# Mutating a minibinder against the bacterial toxin RelE

Target, toxin RelE: MRHCRMIKFMKTKPITVVETSVFTRRADKILGEEGRKAVIDFLANNPLAGDEIPETGGVRKVRISARGKGKSGGARVIYYYLDDDMPLFALLIYGKDEQDDMTAEQKKIVSKLAASIKGSHRRRKVK

Starting binder: EKEYKIPIYIPNGVYEVPMTRKELEEIIADAKAAGYELPPFDWDDEEEVHAILQYLLEKVNSGQ

Predicted starting complex, target first:
């Protein structure tokens, strides 16, 4: 291959997780401190585990199973992950009993926050 | 062109996201359209702007 512009180094995915204060407080309440730390570690190692929410540019939802008693075994984590060049943002968390899915209004708000984070990240990447 | 350096907030550290006032106004407008009530705040007071964003995330997270 005469030109090597497509050669890319394979990189370990160094994922820093950043928590909103809302996420931290709610996760502590829903899961306890140990459960919150486990969720953060899970996301740091599995940033693509959640399903991308359509039209949000990288906002994802993942179900976290903590099967103590079978019902509170579901918490939903809303997070934003674009790529390995920026932190993963743990934005929101709610229990299965609190909410089944985000409303359209919640999706709009979260999507615009994600767009702002992406915009600031693009300015940092400066080509 | 004018950017606020808004902390998106965080118990384990501070991550600042540069956001324009226009971006912030759009987020706030969507929140109001969704029926979220925001306390009065002053754009000239950076602490109040930060508090509004935190308050909004609280409301969005609760869904109620």
């Amino acid at each position: 291959m005469r030109h090597c512009r497509m050669i890319k180094f394979m990189k370990t995915k160094p994922i820093t997780v950043v928590e909103t204060s809302v996420f931290t407080r709610r996760a502590d309440k829903i899961l306890g401190e140990e459960g919150r730390k486990a969720v953060i570690d899970f996301l740091a190692n599995n940033p693509l585990a959640g399903d991308e929410i359509p039209e949000t540019g990288g906002v994802r939802k993942v179900r976290i199973s903590a099967r103590g008693k079978g019902k509170s075994g579901g918490a939903r984590v809303i997070y934003y992950y674009l790529d390995d060049d920026m932190p993963l943002f743990a934005l929101l968390i709610y229990g299965k009993d609190e909410q089944d899915d985000m409303t359209a209004e919640q999706k709009k708000i979260v999507s615009k926050l994600a767009a702002s984070i992406k915009g600031s990240h693009r300015r940092r990447k400066v080509k | 062109e004018k950017e606020y350096k808004i902390p998106i907030y965080i118990p384990n550290g501070v991550y600042e996201v540069p956001m324009t006032r226009k971006e912030l106004e759009e987020i706030i407008a969507d929140a109001k359209a969704a029926g979220y009530e925001l306390p009065p705040f002053d754009w000239d007071d950076e602490e109040e702007v930060h508090a509004i964003l935190q308050y909004l995330l609280e409301k969005v997270n609760s869904g109620q």

All structures and outcomes here come from computer prediction rather than measurement, so real binding may differ.

1. What happens with Gln54→Asp, at a site in the binder's second helix that hydrogen-bonds to RelE's Ser21? Predicted binding is much stronger, and this mutant becomes the best design so far. Asp54 forms a salt bridge with RelE's Arg25, and that charge pairing probably drives the gain. Elsewhere, the binder's Tyr9 picks up contacts with RelE's Glu19 and Ser21.

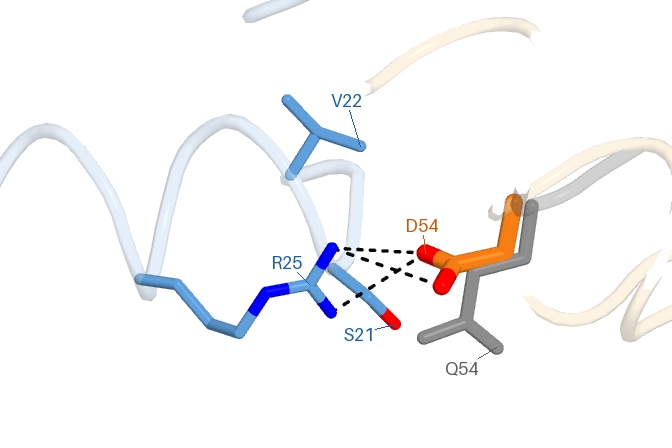
Gln54→Asp, with the old side chain in gray, the new one in orange, and RelE's Ser21, Val22 and Arg25 in blue. In every panel, a dashed line is a polar contact in that particular model; the text goes by what most predictions agree on, which may be fewer bonds.

2. Tyr9, in the binder's first strand, pairs backbone to backbone with RelE's Glu19 and rests against its Ser21. What does Tyr9→Glu do? It weakens predicted binding, so Tyr9 stays. The glutamate only grazes Glu19, perhaps because the two negative charges repel and loosen the strand pairing.

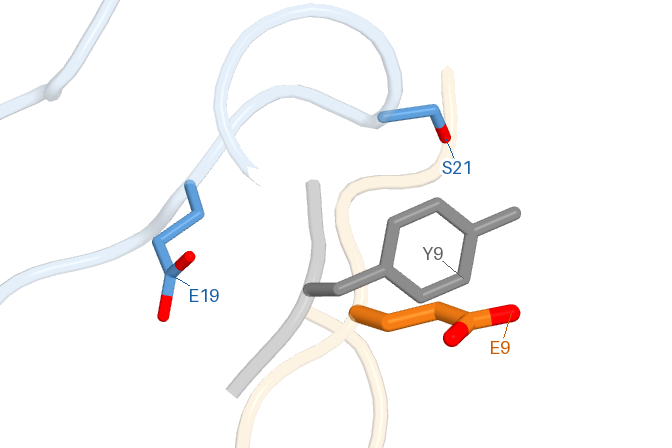
Tyr9→Glu beside RelE's Glu19 and Ser21.

3. In the binder's first helix, Ile27 lies against RelE's Lys112 and Leu113. How does Ile27→Asp fare? Predicted binding is much weaker, and the mutation is dropped. The binder can no longer be placed reliably, so its new contacts are unknown. A likely cause is the cost of burying a charge against leucine and the hydrocarbon stem of lysine.

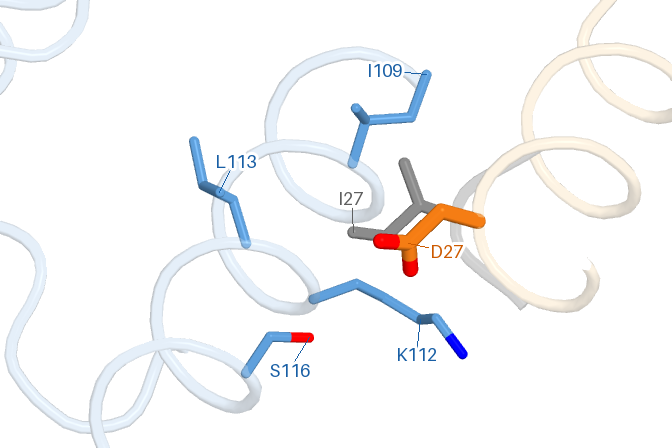
Ile27→Asp with RelE's Ile109, Lys112, Leu113 and Ser116.

4. Asn61, late in the binder's second helix, touches RelE's Val22 and Leu92 and hydrogen-bonds to the backbone of its Ile93. What follows from Asn61→Arg? Weaker predicted binding leaves Asn61 in place. Arginine reaches a salt bridge with RelE's Glu98, but it gives up the hydrogen bond and approaches the target's positive Arg26, costs that seem to outweigh the new pairing.

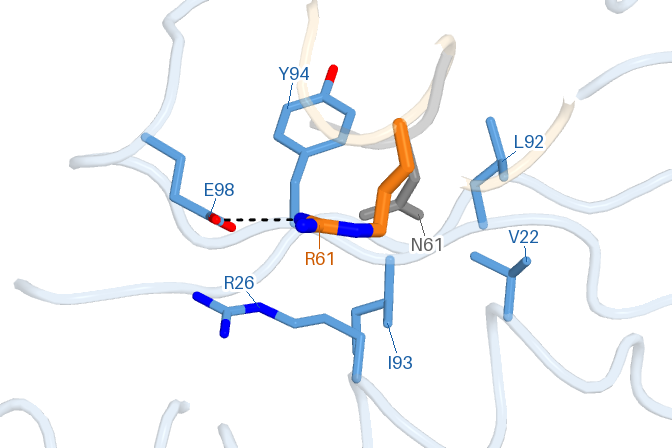
Asn61→Arg among RelE's Val22, Arg26, Leu92, Ile93 and Glu98.

5. What about Tyr9→Glu/Met19→Phe/Asn61→Gln, which alters the binder's contacts with RelE's Glu19 and Ile93, plus a second-strand methionine lying on the target's Leu113 and Ser116? The mutant is predicted to bind more weakly and is set aside. Phe19 keeps methionine's partners and Gln61 keeps the bond to Ile93, while Glu9 has no lasting contact. Tyr9→Glu was unfavorable alone and may account for the loss.

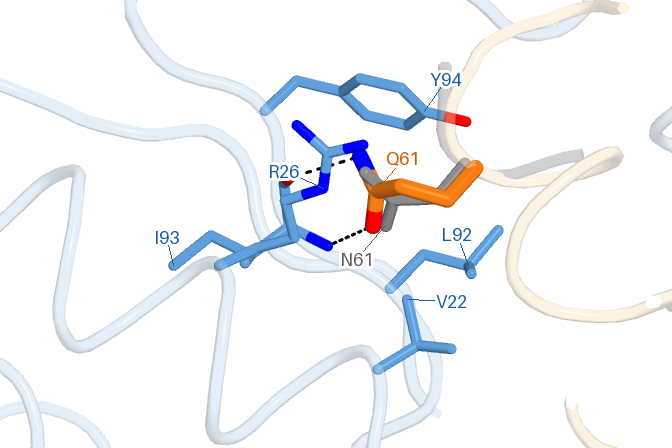
Asn61→Gln among RelE's Val22, Arg26, Leu92, Ile93 and Tyr94.

6. Leu56, in the binder's second helix, has no consistent contact with RelE. Does Leu56→Ile matter? Predicted binding is stronger, and the mutation is carried forward. Ile56 meets RelE's Ile109, and the binder's Val60 now touches the target's Leu92. Branching closer to the backbone may fit this hydrophobic surface more snugly.

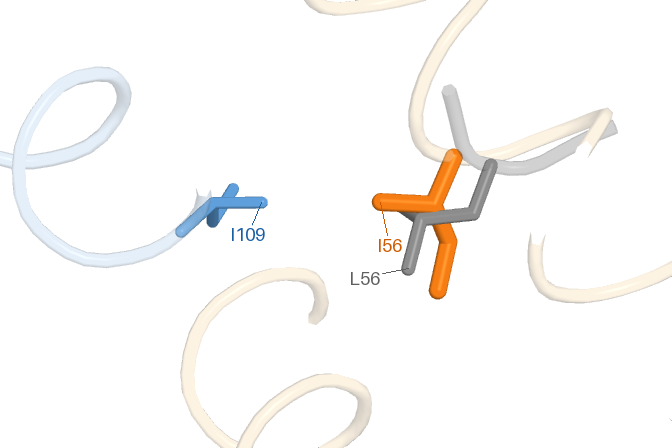
Leu56→Ile beside RelE's Ile109.

7. Ala31, in the binder's first helix, just brushes RelE's Ile109. What comes of Ala31→Phe? Binding is predicted to weaken, so alanine remains. The ring does reach Ile109, but the binder's Ile27, Ile56 and Val60 each lose a hydrophobic contact, suggesting that its bulk displaces the surrounding packing.

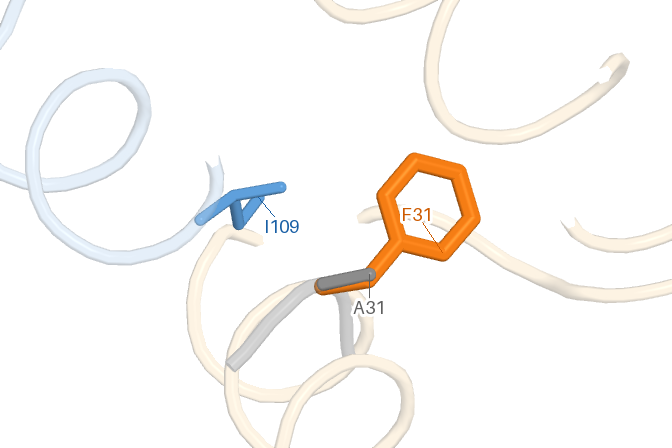
Ala31→Phe beside RelE's Ile109.

8. How does Ile27→Val, one carbon smaller, affect the binder where it meets RelE's Lys112 and Leu113? Predicted binding is weaker, and Ile27 is retained. Valine only skims the target's Ile109 and Lys112. Being hydrophobic is apparently not enough here without the length to bridge the gap.

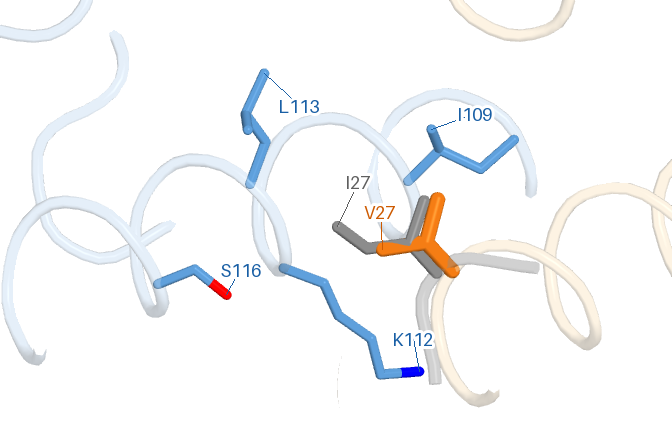
Ile27→Val with RelE's Ile109, Lys112, Leu113 and Ser116.

9. In the binder's second strand, Tyr15 covers RelE's Val18, Pro87 and Phe89 and hydrogen-bonds to its Arg124, while Pro18 bonds through its backbone to the target's Ser120 and Arg123. The binder's Leu57 sits against RelE's Val22 and Leu113. What does Tyr15→Trp/Pro18→Thr/Leu57→Phe bring? It gives weaker predicted binding and is not kept. Trp15 loses Val18 and the hydrogen bond, Thr18 preserves the backbone bonds, and Phe57 trades Val22 for RelE's Ile109 and Val110. The larger rings may shift the fit, though no mutation can be singled out.

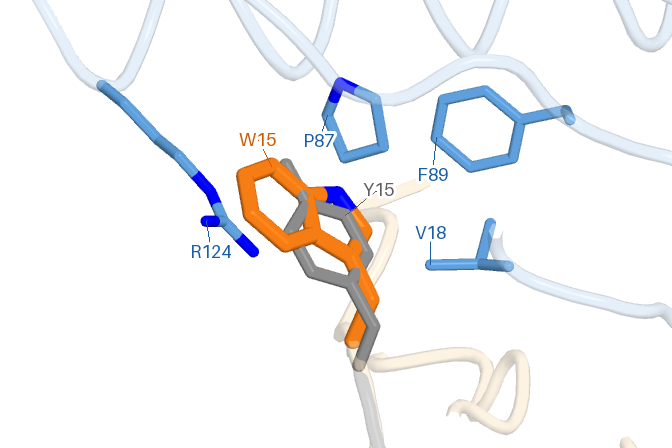
Tyr15→Trp with RelE's Val18, Pro87, Phe89 and Arg124.

10. Glu16, in the binder's second strand, makes a backbone hydrogen bond to RelE's Arg124. What is the effect of Glu16→Thr? Predicted binding strengthens, giving a new best design so far. Thr16 makes the same bond, and the binder's Asp54 loses one to RelE's Ser21, so the contacts do not explain the gain. Threonine's preference for strands may contribute.

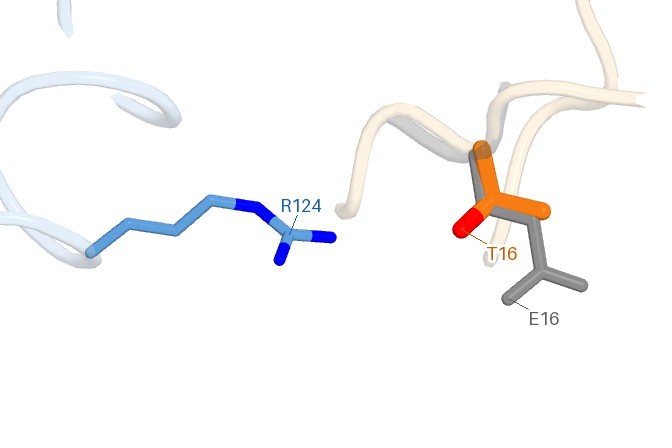
Glu16→Thr beside RelE's Arg124.

11. Around the end of the binder's second helix, Asn61 hydrogen-bonds to RelE's Ile93 and Gln99, while Ser62 and Gly63 make only glancing contacts near Gln99. How does Asn61→Ile/Ser62→Thr/Gly63→Ala turn out? Predicted binding is far weaker, and all three are discarded. Ile61 touches RelE's Val22, Arg26 and Leu92 but makes neither hydrogen bond, and Thr62 and Ala63 add no firm contact. Losing asparagine's amide is a plausible cause, although it is not tested separately.

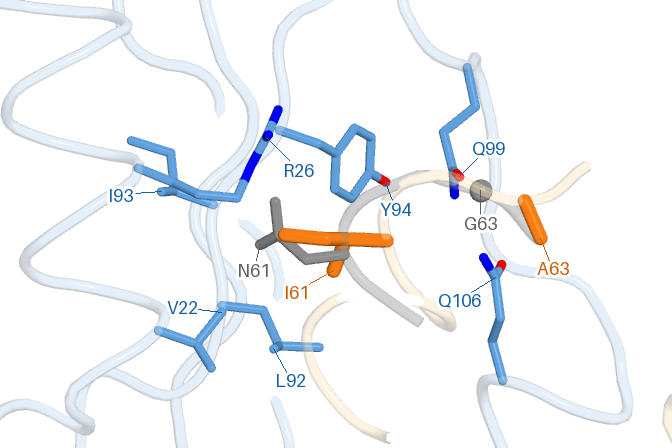
Asn61→Ile/Gly63→Ala with RelE's Val22, Arg26, Leu92, Ile93, Gln99 and Gln106.

12. The binder's Ile10 rests on RelE's Val18, its loop residue Pro11 grazes RelE's Val17, and its Ile27 meets RelE's Lys112 and Leu113. What happens with Ile10→Val/Pro11→Trp/Ile27→Gln? The mutant is expected to bind much more weakly and is dropped. Val10 holds the same contact, and Trp11 scarcely reaches the target. Gln27 swaps its packing for a hydrogen bond to the backbone of RelE's Ile109. The earlier mutations at position 27 make that swap the leading suspect.

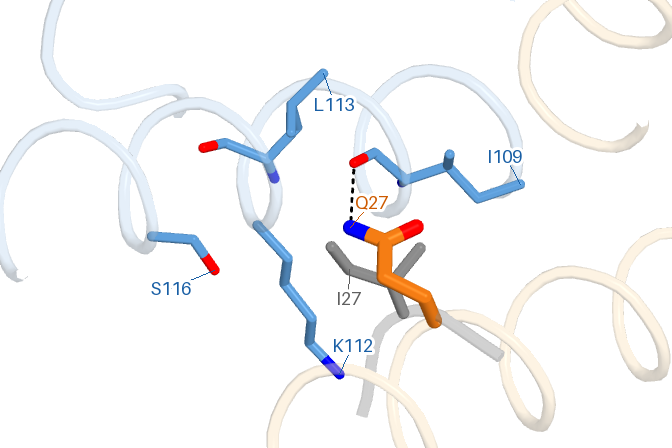
Ile27→Gln with RelE's Ile109, Lys112, Leu113 and Ser116.

13. What does Leu57→Asn do where the binder's second helix presses on RelE's Val22 and Leu113? It greatly weakens predicted binding, so Leu57 stays. Asn57 hydrogen-bonds to RelE's Thr20 and still touches Val22, but leaves Leu113. The binder's Tyr9 also loses its backbone pairing with the target's Glu19, suggesting that leucine's hydrophobic packing helps seat the strand too.

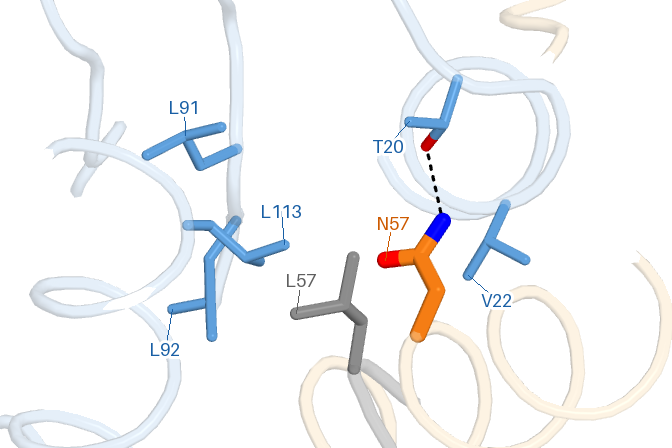
Leu57→Asn among RelE's Thr20, Val22, Leu91, Leu92 and Leu113.

14. Tyr55, in the binder's second helix, makes no lasting contact with RelE. Does Tyr55→Leu make a difference? Predicted binding is much weaker, and tyrosine is kept. Leu55 has no regular target partner either, and the small shifts elsewhere do not explain so large a loss. The ring may support the binder's own fold.

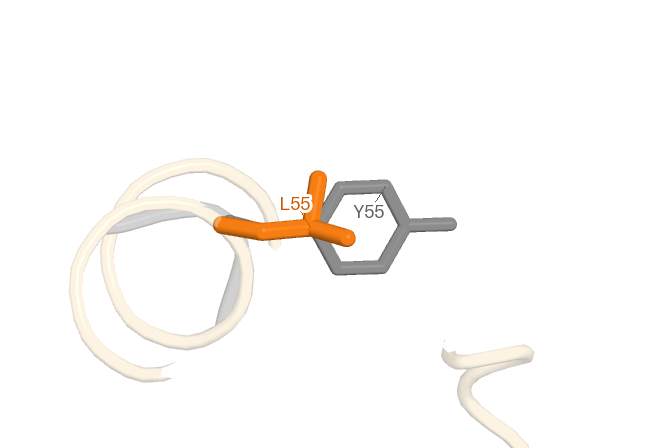
Tyr55→Leu, with no RelE residue close enough to draw.

15. In the binder, first-strand Ile8 lies across RelE's Val18, Glu19, Thr20 and Phe89, while Thr16 makes a backbone bond to the target's Arg124 and first-helix Lys32 has no regular target contact. What results from Ile8→Phe/Thr16→Pro/Lys32→Arg? Stronger predicted binding makes this the best design so far. Phe8 keeps isoleucine's partners and also reaches RelE's Ile117, whereas Pro16 and Arg32 make no stable contact. Fuller hydrophobic packing is a plausible reason, but the three mutations cannot be separated.

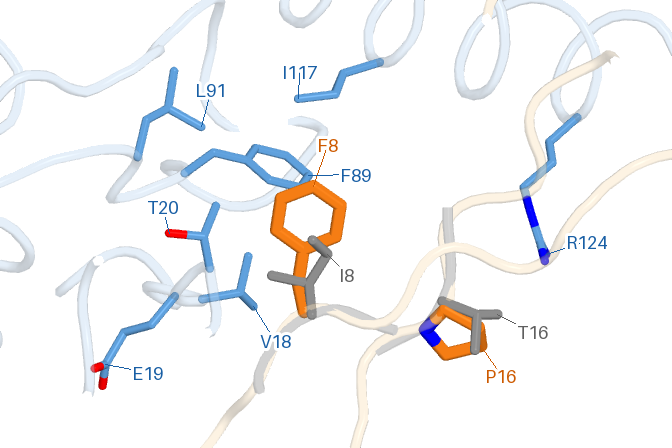
Ile8→Phe/Thr16→Pro with RelE's Val18, Glu19, Thr20, Phe89, Ile117 and Arg124.

16. Ser62, ending the binder's second helix, lightly brushes RelE's Gln99. Where does Ser62→Asp lead? Predicted binding is about the same, and serine remains. Both Asp62 and the binder's Glu58 gain salt bridges with RelE's Arg26, but the binder's Leu57 and Asn61 each lose a contact. The gains and losses may cancel.

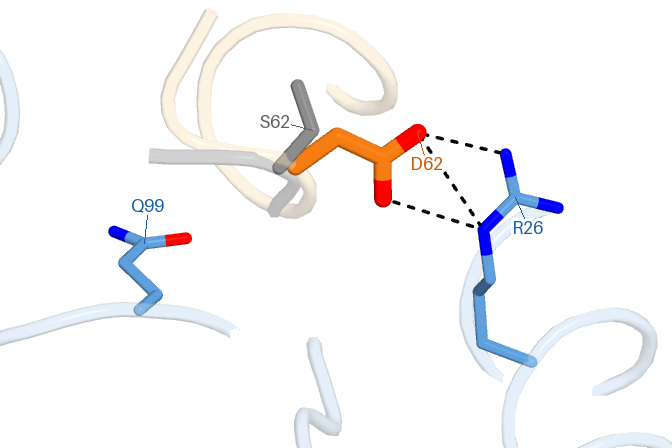
Ser62→Asp beside RelE's Arg26 and Gln99.

17. The binder's Glu3 forms a salt bridge with RelE's Arg123, its Tyr9 pairs with RelE's Glu19, and its Glu26 leans on RelE's Lys112. How does Glu3→His/Tyr9→Arg/Glu26→Tyr compare? Predicted binding is essentially unchanged, and the mutant is not adopted. His3 loses the salt bridge, and Tyr26 still touches Lys112. Arg9 keeps the backbone pairing and adds a salt bridge to Glu19, but nears the target's positive Arg36. These charge effects may offset one another.

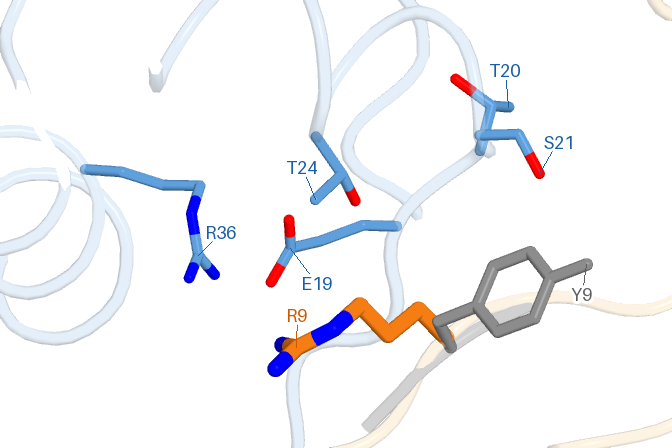
Tyr9→Arg with RelE's Glu19, Ser21, Thr24 and Arg36.

The best design overall is mutant 15, with much stronger predicted binding than the start. It differs from the starting binder by Ile8→Phe/Glu16→Pro/Lys32→Arg/Gln54→Asp/Leu56→Ile.

Final binder: EKEYKIPFYIPNGVYPVPMTRKELEEIIADARAAGYELPPFDWDDEEEVHAILDYILEKVNSGQ

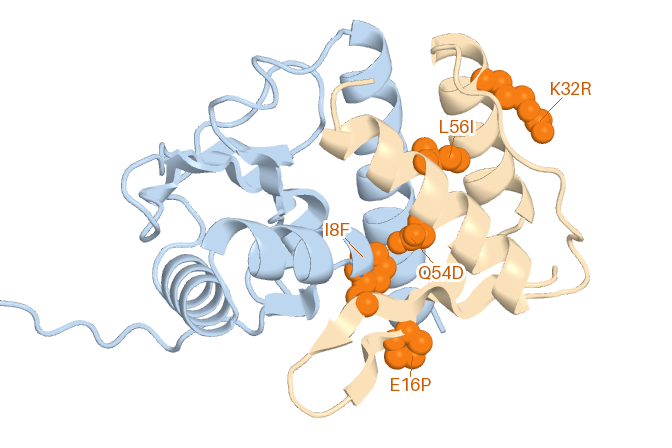
The whole final complex, with RelE in pale blue, the binder in pale orange, and side chains that differ from the start as orange spheres.

Against RelE, the predictions favor well-fitted hydrophobic side chains on two surfaces. The binder's Phe8, Ile10 and Tyr15 cover the target's strands around Val18 and Phe89. Its Met19, Ile27, Ile56, Leu57 and Val60 meet the target's helix around Ile109 and Leu113.

The favored polar contacts are specific. Aspartate at binder position 54 pairs with RelE's Arg25, asparagine at 61 offers an amide to the backbone of RelE's Ile93, and position 9 maintains backbone pairing with RelE's Glu19. Additional salt bridges do not necessarily strengthen predicted binding.

In the binder, the predictions argue against glutamate at 9, a shorter or polar side chain at 27, a bulky ring at 31, a polar residue at 57 and arginine at 61. They also favor keeping Tyr55, even though it has no consistent contact with the target.